# Substitutions in an antibody Fv against Sel1

The target, bacterial Sel1: MRVRNQSLLKEEHTMRTRKPIGTTARTGEICPDSGVWQPIGYSTTAPIAEGNRMPPYDGKAVTWKLIQYA

The starting Fv: VH: QVQLVQSGAELKKPGASVKLSCKASGYIFTSGSISWVKQATGQGLEWIGEINPRNDRTYYNEKFKGRATLTADKSTSTAYMELRSLRSEDSAVYFCAREDFGSGMDIWGTGTTVTVSS VL: DIQMTQSPSSLSASVGDRVTITCKASDHVNSWLAWYQQKPGQAPRLLISGASKLQTGVPSRFSGSGTGKDYTLTISSLQPEDFATYYCQQSGSTPLTFGGGTKVEIK

Co-folded model of the target and the binder:
Amino acid sequence: MRVRNQSLLKEEHTMRTRKPIGTTARTGEICPDSGVWQPIGYSTTAPIAEGNRMPPYDGKAVTWKLIQYA
Amino acid sequence: QVQLVQSGAELKKPGASVKLSCKASGYIFTSGSISWVKQATGQGLEWIGEINPRNDRTYYNEKFKGRATLTADKSTSTAYMELRSLRSEDSAVYFCAREDFGSGMDIWGTGTTVTVSS
Amino acid sequence: DIQMTQSPSSLSASVGDRVTITCKASDHVNSWLAWYQQKPGQAPRLLISGASKLQTGVPSRFSGSGTGKDYTLTISSLQPEDFATYYCQQSGSTPLTFGGGTKVEIK
């Protein structure tokens, strides 16, 4: 678990907007927020970093859902 | 006919702003992202950022963050790039391009020339 | 940021020659790589996406290969209309970045 530094987190919070839990992104779209993502229709999860392309799952294009912040 | 039609040439003074338009036709506007690419005379290509019209998410090159704003109007299938606080090094041709989410920029506009001079 | 180092920066070749242009990424791009052709006064034209997928309407003498960090564009038999500047571009991670370009001149 990442420890929040109050002063740095305060500045970070005023300069960054996290996407809400439940946010979706499709294979090939840019990941909008770092976190643990789950493909809809599957039980597995994967960590995906903000700025990277959302991967396929099992060779297929899928919709990913953000379930936990990084 | 699949195309991106860009707005006309711009002459600006340092410190001004410019807003460029990119009208899409012939494809489903929300089926791909719109990227903006800078090319100064005799230079290579530099990515400014992109907008996903499906959800209005934007991503910027840090070099342009704070000065560039990307928007899209789904009702007119038009993407816009506003560039503020213009400097002489912003003189360039600015392209918009459609990308099918990581599959390469397969549709390009013809570019808009922006000239910034005192 | 992923830097794309493209080589050579220019080359001269004869009609019929095999031309190879390379592009090295500073980090893995997982085949999220495209090649573009640009002629003077024109917008770039997409030739290859996904490292190796030839775009519709692009002659089969163009091919792309590579994985990880190292990618290659090959023109198997250079034609007079292939005089242009070629760019690689990674699209796997923001900011999207282009190589510095390769100017191909016909002898």

The site spans target residues T23 to P32 and G51 to P56, mostly in strands. The heavy chain faces the first stretch, the light chain mainly the second, and both meet target R53. Numbering is sequential along each chain. All structures and binding outcomes here are computed, not measured. Each candidate is compared with its parent, the best design so far.

## Heavy-chain N52V+F101I

Which binds more tightly, the N52V+F101I candidate or the parent?

Prediction: The parent, by far. Valine cannot keep the hydrogen bond from heavy-chain N52 to target E29. Isoleucine touches target R26 and G28, where F101 lay against G28 and E29. Heavy-chain E50 also loses its salt bridge to target R53. Neither substitution can be blamed alone.

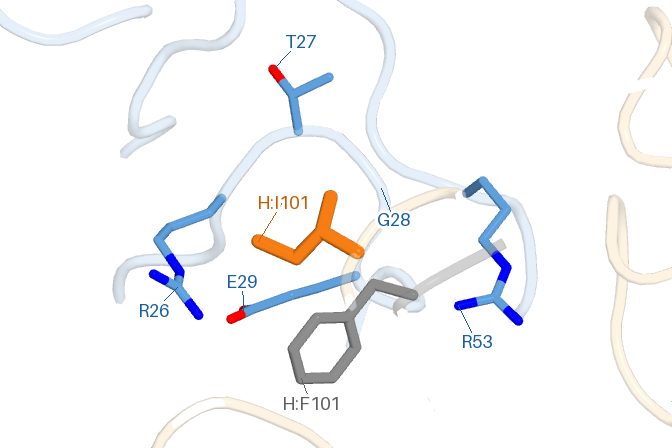
Heavy-chain F101I near target R26, G28 and E29, with the old side chain gray, the new one orange and target residues blue. The close-ups each come from a single predicted structure, whose polar contacts are dashed; some don't hold up in repeat predictions, and the text doesn't count them.

## Heavy-chain R57H

Is the R57H candidate worse at binding than the parent?

Prediction: Yes, worse. Arginine hydrogen-bonds to the backbone of target T24 and rests against P32. Histidine keeps P32 and meets target K19, but loses the bond, probably for lack of reach.

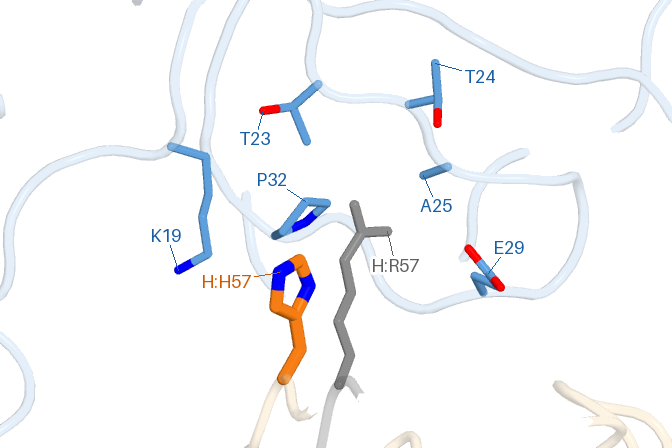
Heavy-chain R57H with target K19, T24 and P32.

## Heavy-chain R54Y

If R54Y were made, would binding suffer?

Prediction: Yes, it would. Arginine forms a salt bridge with target E29 and lies against R26 despite their like charges. Neutral tyrosine finds no lasting contact, and heavy-chain N52 loses its bond to E29 too. The charge pairing apparently outweighs any repulsion.

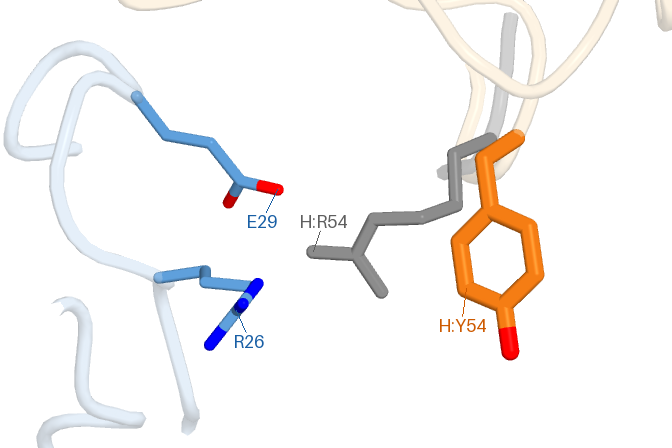
Heavy-chain R54Y with target R26 and E29.

## Heavy-chain N52L

Is the N52L candidate better, worse or the same for binding?

Prediction: Much worse. The model cannot place this Fv reliably, so its contacts are unknown. Leucine has no donor for the carboxylate of target E29, which suggests that the asparagine's hydrogen bond matters.

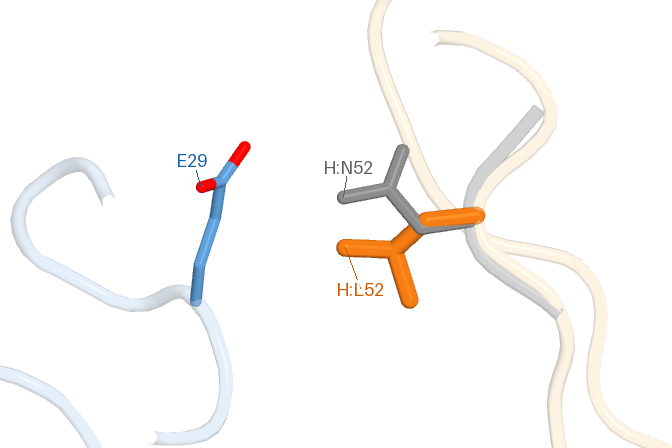
Heavy-chain N52L, laid onto the parent's pose, beside target E29.

## Heavy-chain R57S

How does the R57S candidate compare with the parent in affinity?

Prediction: It falls short. Serine only grazes target K19 and P32. Heavy-chain R54 takes up a bond to the target T24 backbone, but that seemingly cannot replace the long side chain at 57.

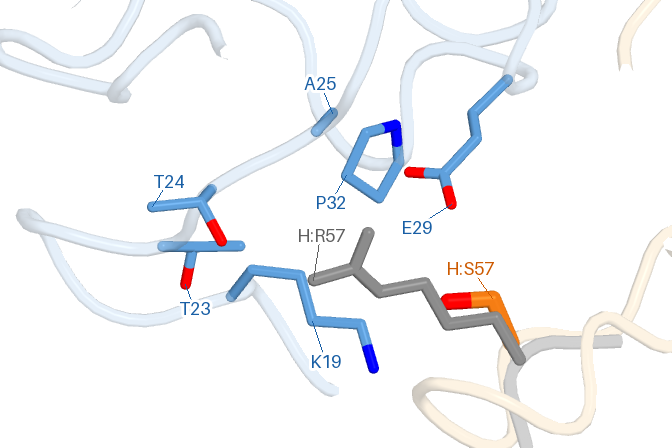
Heavy-chain R57S with target K19, T24 and P32.

## Heavy-chain Y59R+E99K

Which binds more tightly, Y59R+E99K or the parent?

Prediction: The parent, by a wide margin, and the candidate has no dependable placement. In the parent, Y59 covers target I30 and P32 and hydrogen-bonds to the I30 backbone, while E99 pairs with target R53. Losing the ring could hurt, as could setting lysine against arginine.

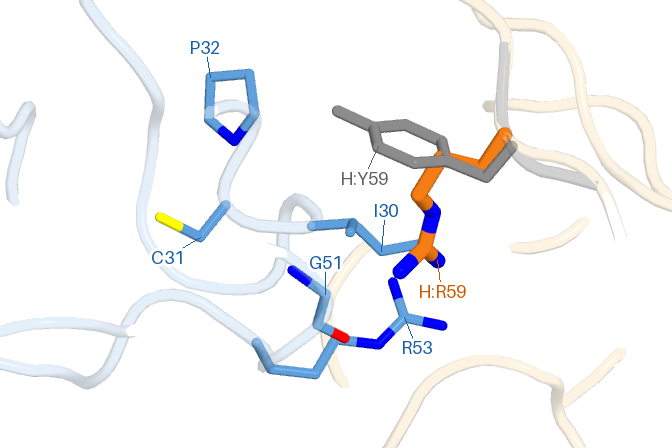
Heavy-chain Y59R, laid onto the parent's pose, near target I30 and P32.

## Light-chain S91N

Is the S91N candidate worse at binding than the parent?

Prediction: No, it is better. Serine and asparagine both hydrogen-bond to target R53 through their backbone, so the contacts do not explain the gain. S91N is carried forward into the new parent.

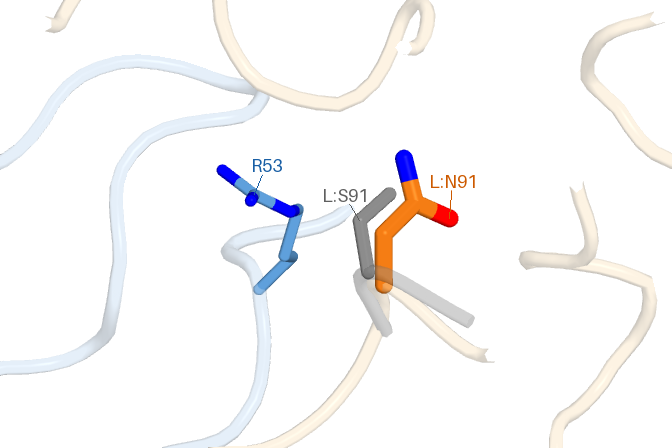
Light-chain S91N beside target R53.

## Heavy-chain R54K+G102N

Would binding suffer with R54K+G102N?

Prediction: Yes, severely. Lysine keeps the salt bridge to target E29 but leaves R26. G102 brushes target G28 and R53, whereas asparagine holds no contact. Arginine's flat head may matter at 54, or glycine's flexibility at 102; the pair cannot separate them.

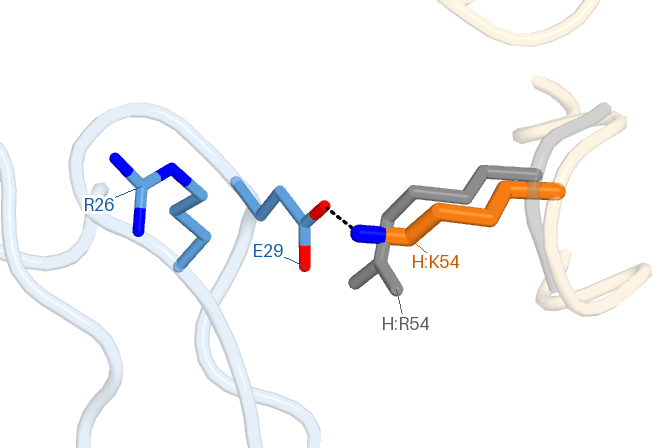
Heavy-chain R54K with target R26 and E29.

## Heavy-chain P53L + light-chain G92H

Is this candidate better, worse or the same for binding?

Prediction: Better. Histidine keeps glycine's backbone bond with target R53 and adds a ring against target N52. Heavy-chain position 53 has no stable target contact before or after. Elsewhere, light-chain N91 gains a further hydrogen bond to target R53, heavy-chain E99 settles against that arginine, and light-chain W32 reaches target G28.

The closer fit may explain the gain, though neither substitution is tested alone. Both join S91N in the new parent.

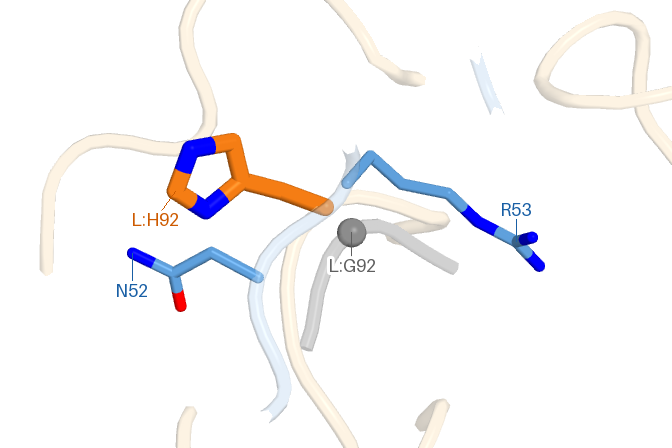
Light-chain G92H with target N52 and R53.

## Light-chain S93T+L96G

How does S93T+L96G compare with the parent in affinity?

Prediction: It falls short. Threonine keeps serine's hydrogen bond to target N52 and adds one to the target G51 backbone. Glycine gives up leucine's faint contact with target R53, and heavy-chain E99 loses its salt bridge there. Removing leucine may loosen the pocket around R53, though threonine could share the blame.

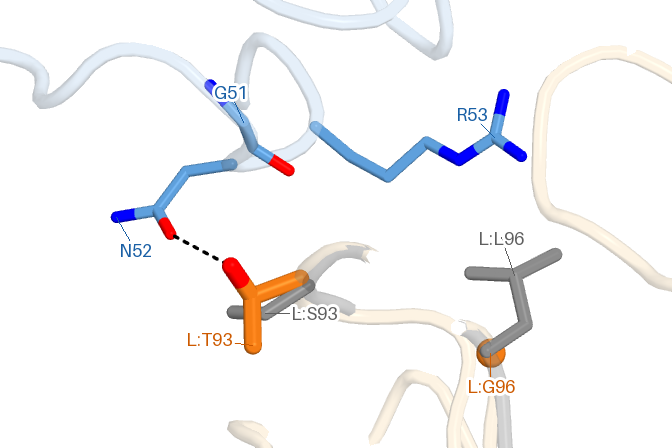
Light-chain S93T+L96G with target G51, N52 and R53.

## Light-chain S93N+T94I

Which binds more tightly, S93N+T94I or the parent?

Prediction: Neither; they look equivalent. Asparagine preserves the hydrogen bond to target N52 and adds one to the target G51 backbone. Isoleucine, like threonine, sits against target I30 and G51 and keeps the backbone bond with G51. The added bond brings no evident benefit, and the parent stays.

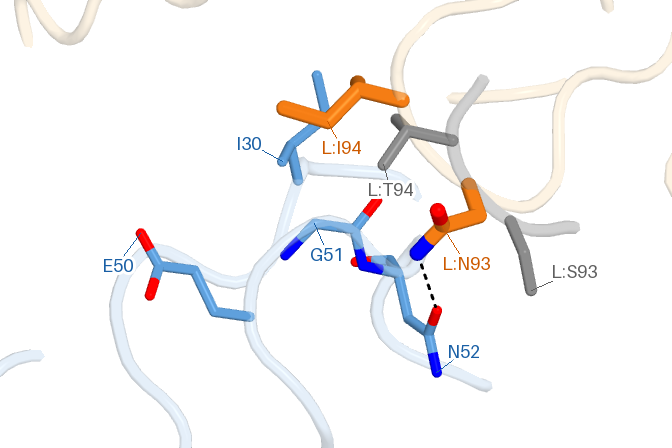
Light-chain S93N+T94I with target I30, G51 and N52.

## Heavy-chain R57K + light-chain L96I

Is this candidate worse at binding than the parent?

Prediction: Yes, worse. Lysine leaves target T24 and P32 and lies against the like-charged target K19. Isoleucine skims target R53 as leucine does, while light-chain H92 loses touch with target N52. The result fits the other losses at 57, suggesting that positive charge alone is insufficient, but L96I may contribute.

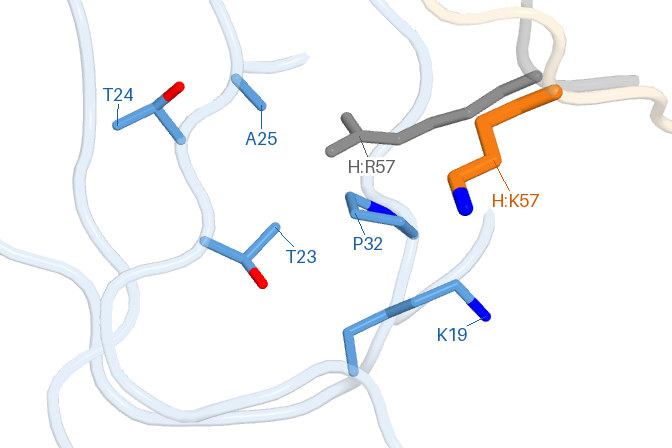
Heavy-chain R57K with target K19, T24 and P32.

## Light-chain T94I

If T94I alone were made, would binding suffer?

Prediction: No, it would hold steady. The contacts with target I30 and G51 persist, including the backbone bond. Both side chains are beta-branched, and threonine's hydroxyl appears dispensable. The parent keeps T94.

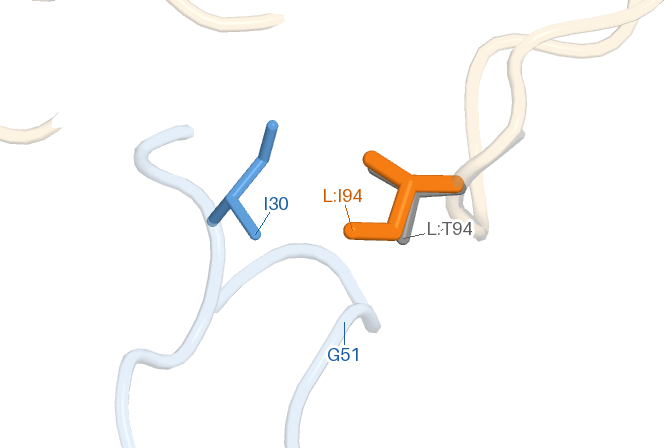
Light-chain T94I with target I30 and G51.

## Heavy-chain Y59L + light-chain S93Y

Is this candidate better, worse or the same for binding?

Prediction: Far worse, with no trustworthy model of the complex. Leucine lacks the ring and hydroxyl that Y59 offers target I30 and P32. Tyrosine may be too bulky where S93 bonds to target N52. Either could be responsible.

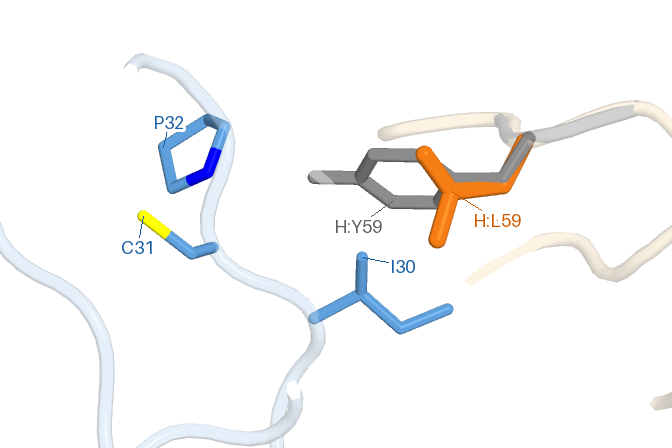
Heavy-chain Y59L, laid onto the parent's pose, near target I30 and P32.

## Light-chain S93L

How does the S93L candidate compare with the parent in affinity?

Prediction: It falls far short. Leucine presses against target G51 and N52 but loses serine's hydrogen bond. Light-chain H92 switches from resting against target N52 to bonding with it, without rescuing the result. Since the similarly sized asparagine is tolerated alongside T94I, polarity probably matters here.

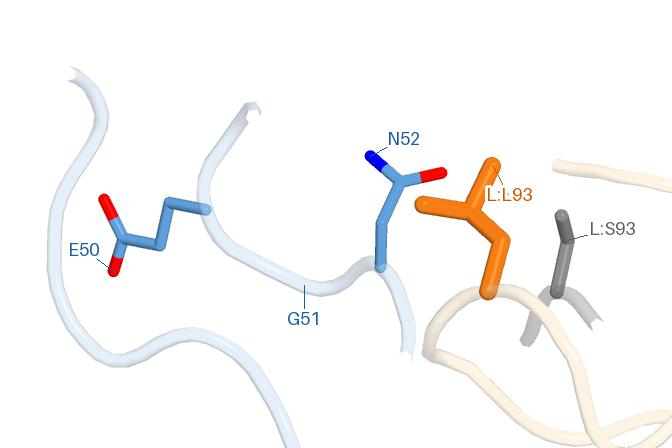
Light-chain S93L with target G51 and N52.

## Heavy-chain N52D+F101R

Which binds more tightly, N52D+F101R or the parent?

Prediction: The parent, by far. Aspartate replaces the hydrogen bond to target E29 with a like charge. Arginine keeps phenylalanine's contacts with target G28 and E29 and forms a salt bridge to E29, but approaches the positive target R26. Heavy-chain R54 leaves R26, and heavy-chain E50 loses its bridge to target R53. Repulsion at either substituted position could contribute.

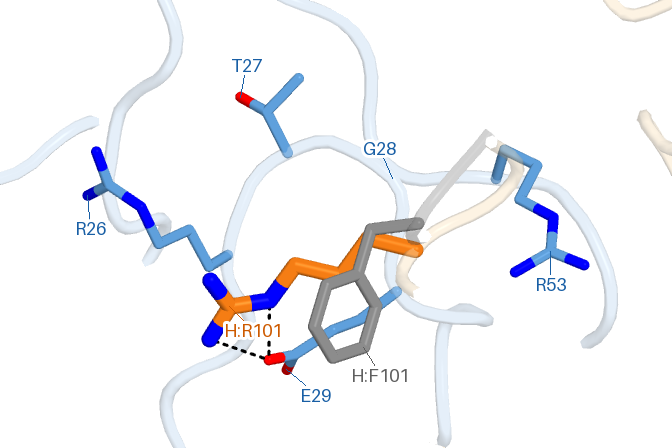
Heavy-chain F101R with target R26, G28 and E29.

## The resulting design

The best design carries heavy-chain P53L and light-chain S91N+G92H. It is predicted to bind better than the start, with a confidently modelled interface.

Its sequence: VH: QVQLVQSGAELKKPGASVKLSCKASGYIFTSGSISWVKQATGQGLEWIGEINLRNDRTYYNEKFKGRATLTADKSTSTAYMELRSLRSEDSAVYFCAREDFGSGMDIWGTGTTVTVSS VL: DIQMTQSPSSLSASVGDRVTITCKASDHVNSWLAWYQQKPGQAPRLLISGASKLQTGVPSRFSGSGTGKDYTLTISSLQPEDFATYYCQQNHSTPLTFGGGTKVEIK

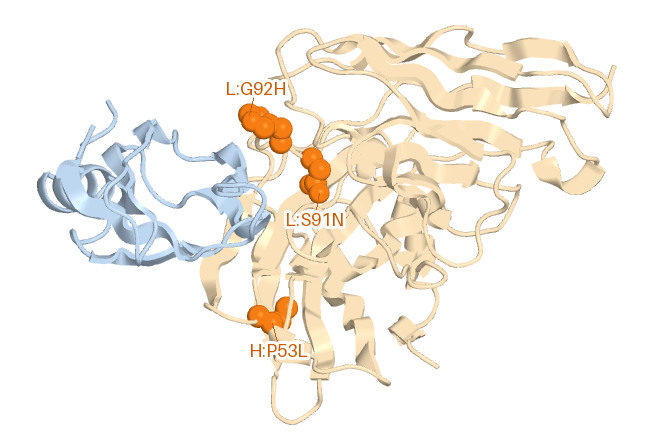
The whole final complex, with the target pale blue, the binder pale orange and side chains that differ from the start as orange spheres.

## What does Sel1 want from a binder?

The predictions favor enclosing target R53 with acidic heavy-chain E50 and E99, the ring of light-chain W32, and hydrogen bonds from light-chain 91 and 92. Asparagine is preferred to serine at 91, and histidine at 92 helps in combination with heavy-chain P53L.

At target E29, they favor a neutral donor, heavy-chain N52, beside the positive R54. Heavy-chain R57 supplies the reach to the target T24 backbone. Aromatic heavy-chain Y59 and F101 cover target I30 and P32, and G28 and E29, respectively, although both are only replaced in paired substitutions.

Facing target N52, light-chain 93 appears to need a small polar side chain. Light-chain 94 accepts threonine or isoleucine.

The predictions argue against hydrophobic residues at heavy-chain 52 or light-chain 93, and against giving up either heavy-chain arginine, 54 or 57. With less certainty, they also discourage new like charges near target K19, R26, E29 or R53.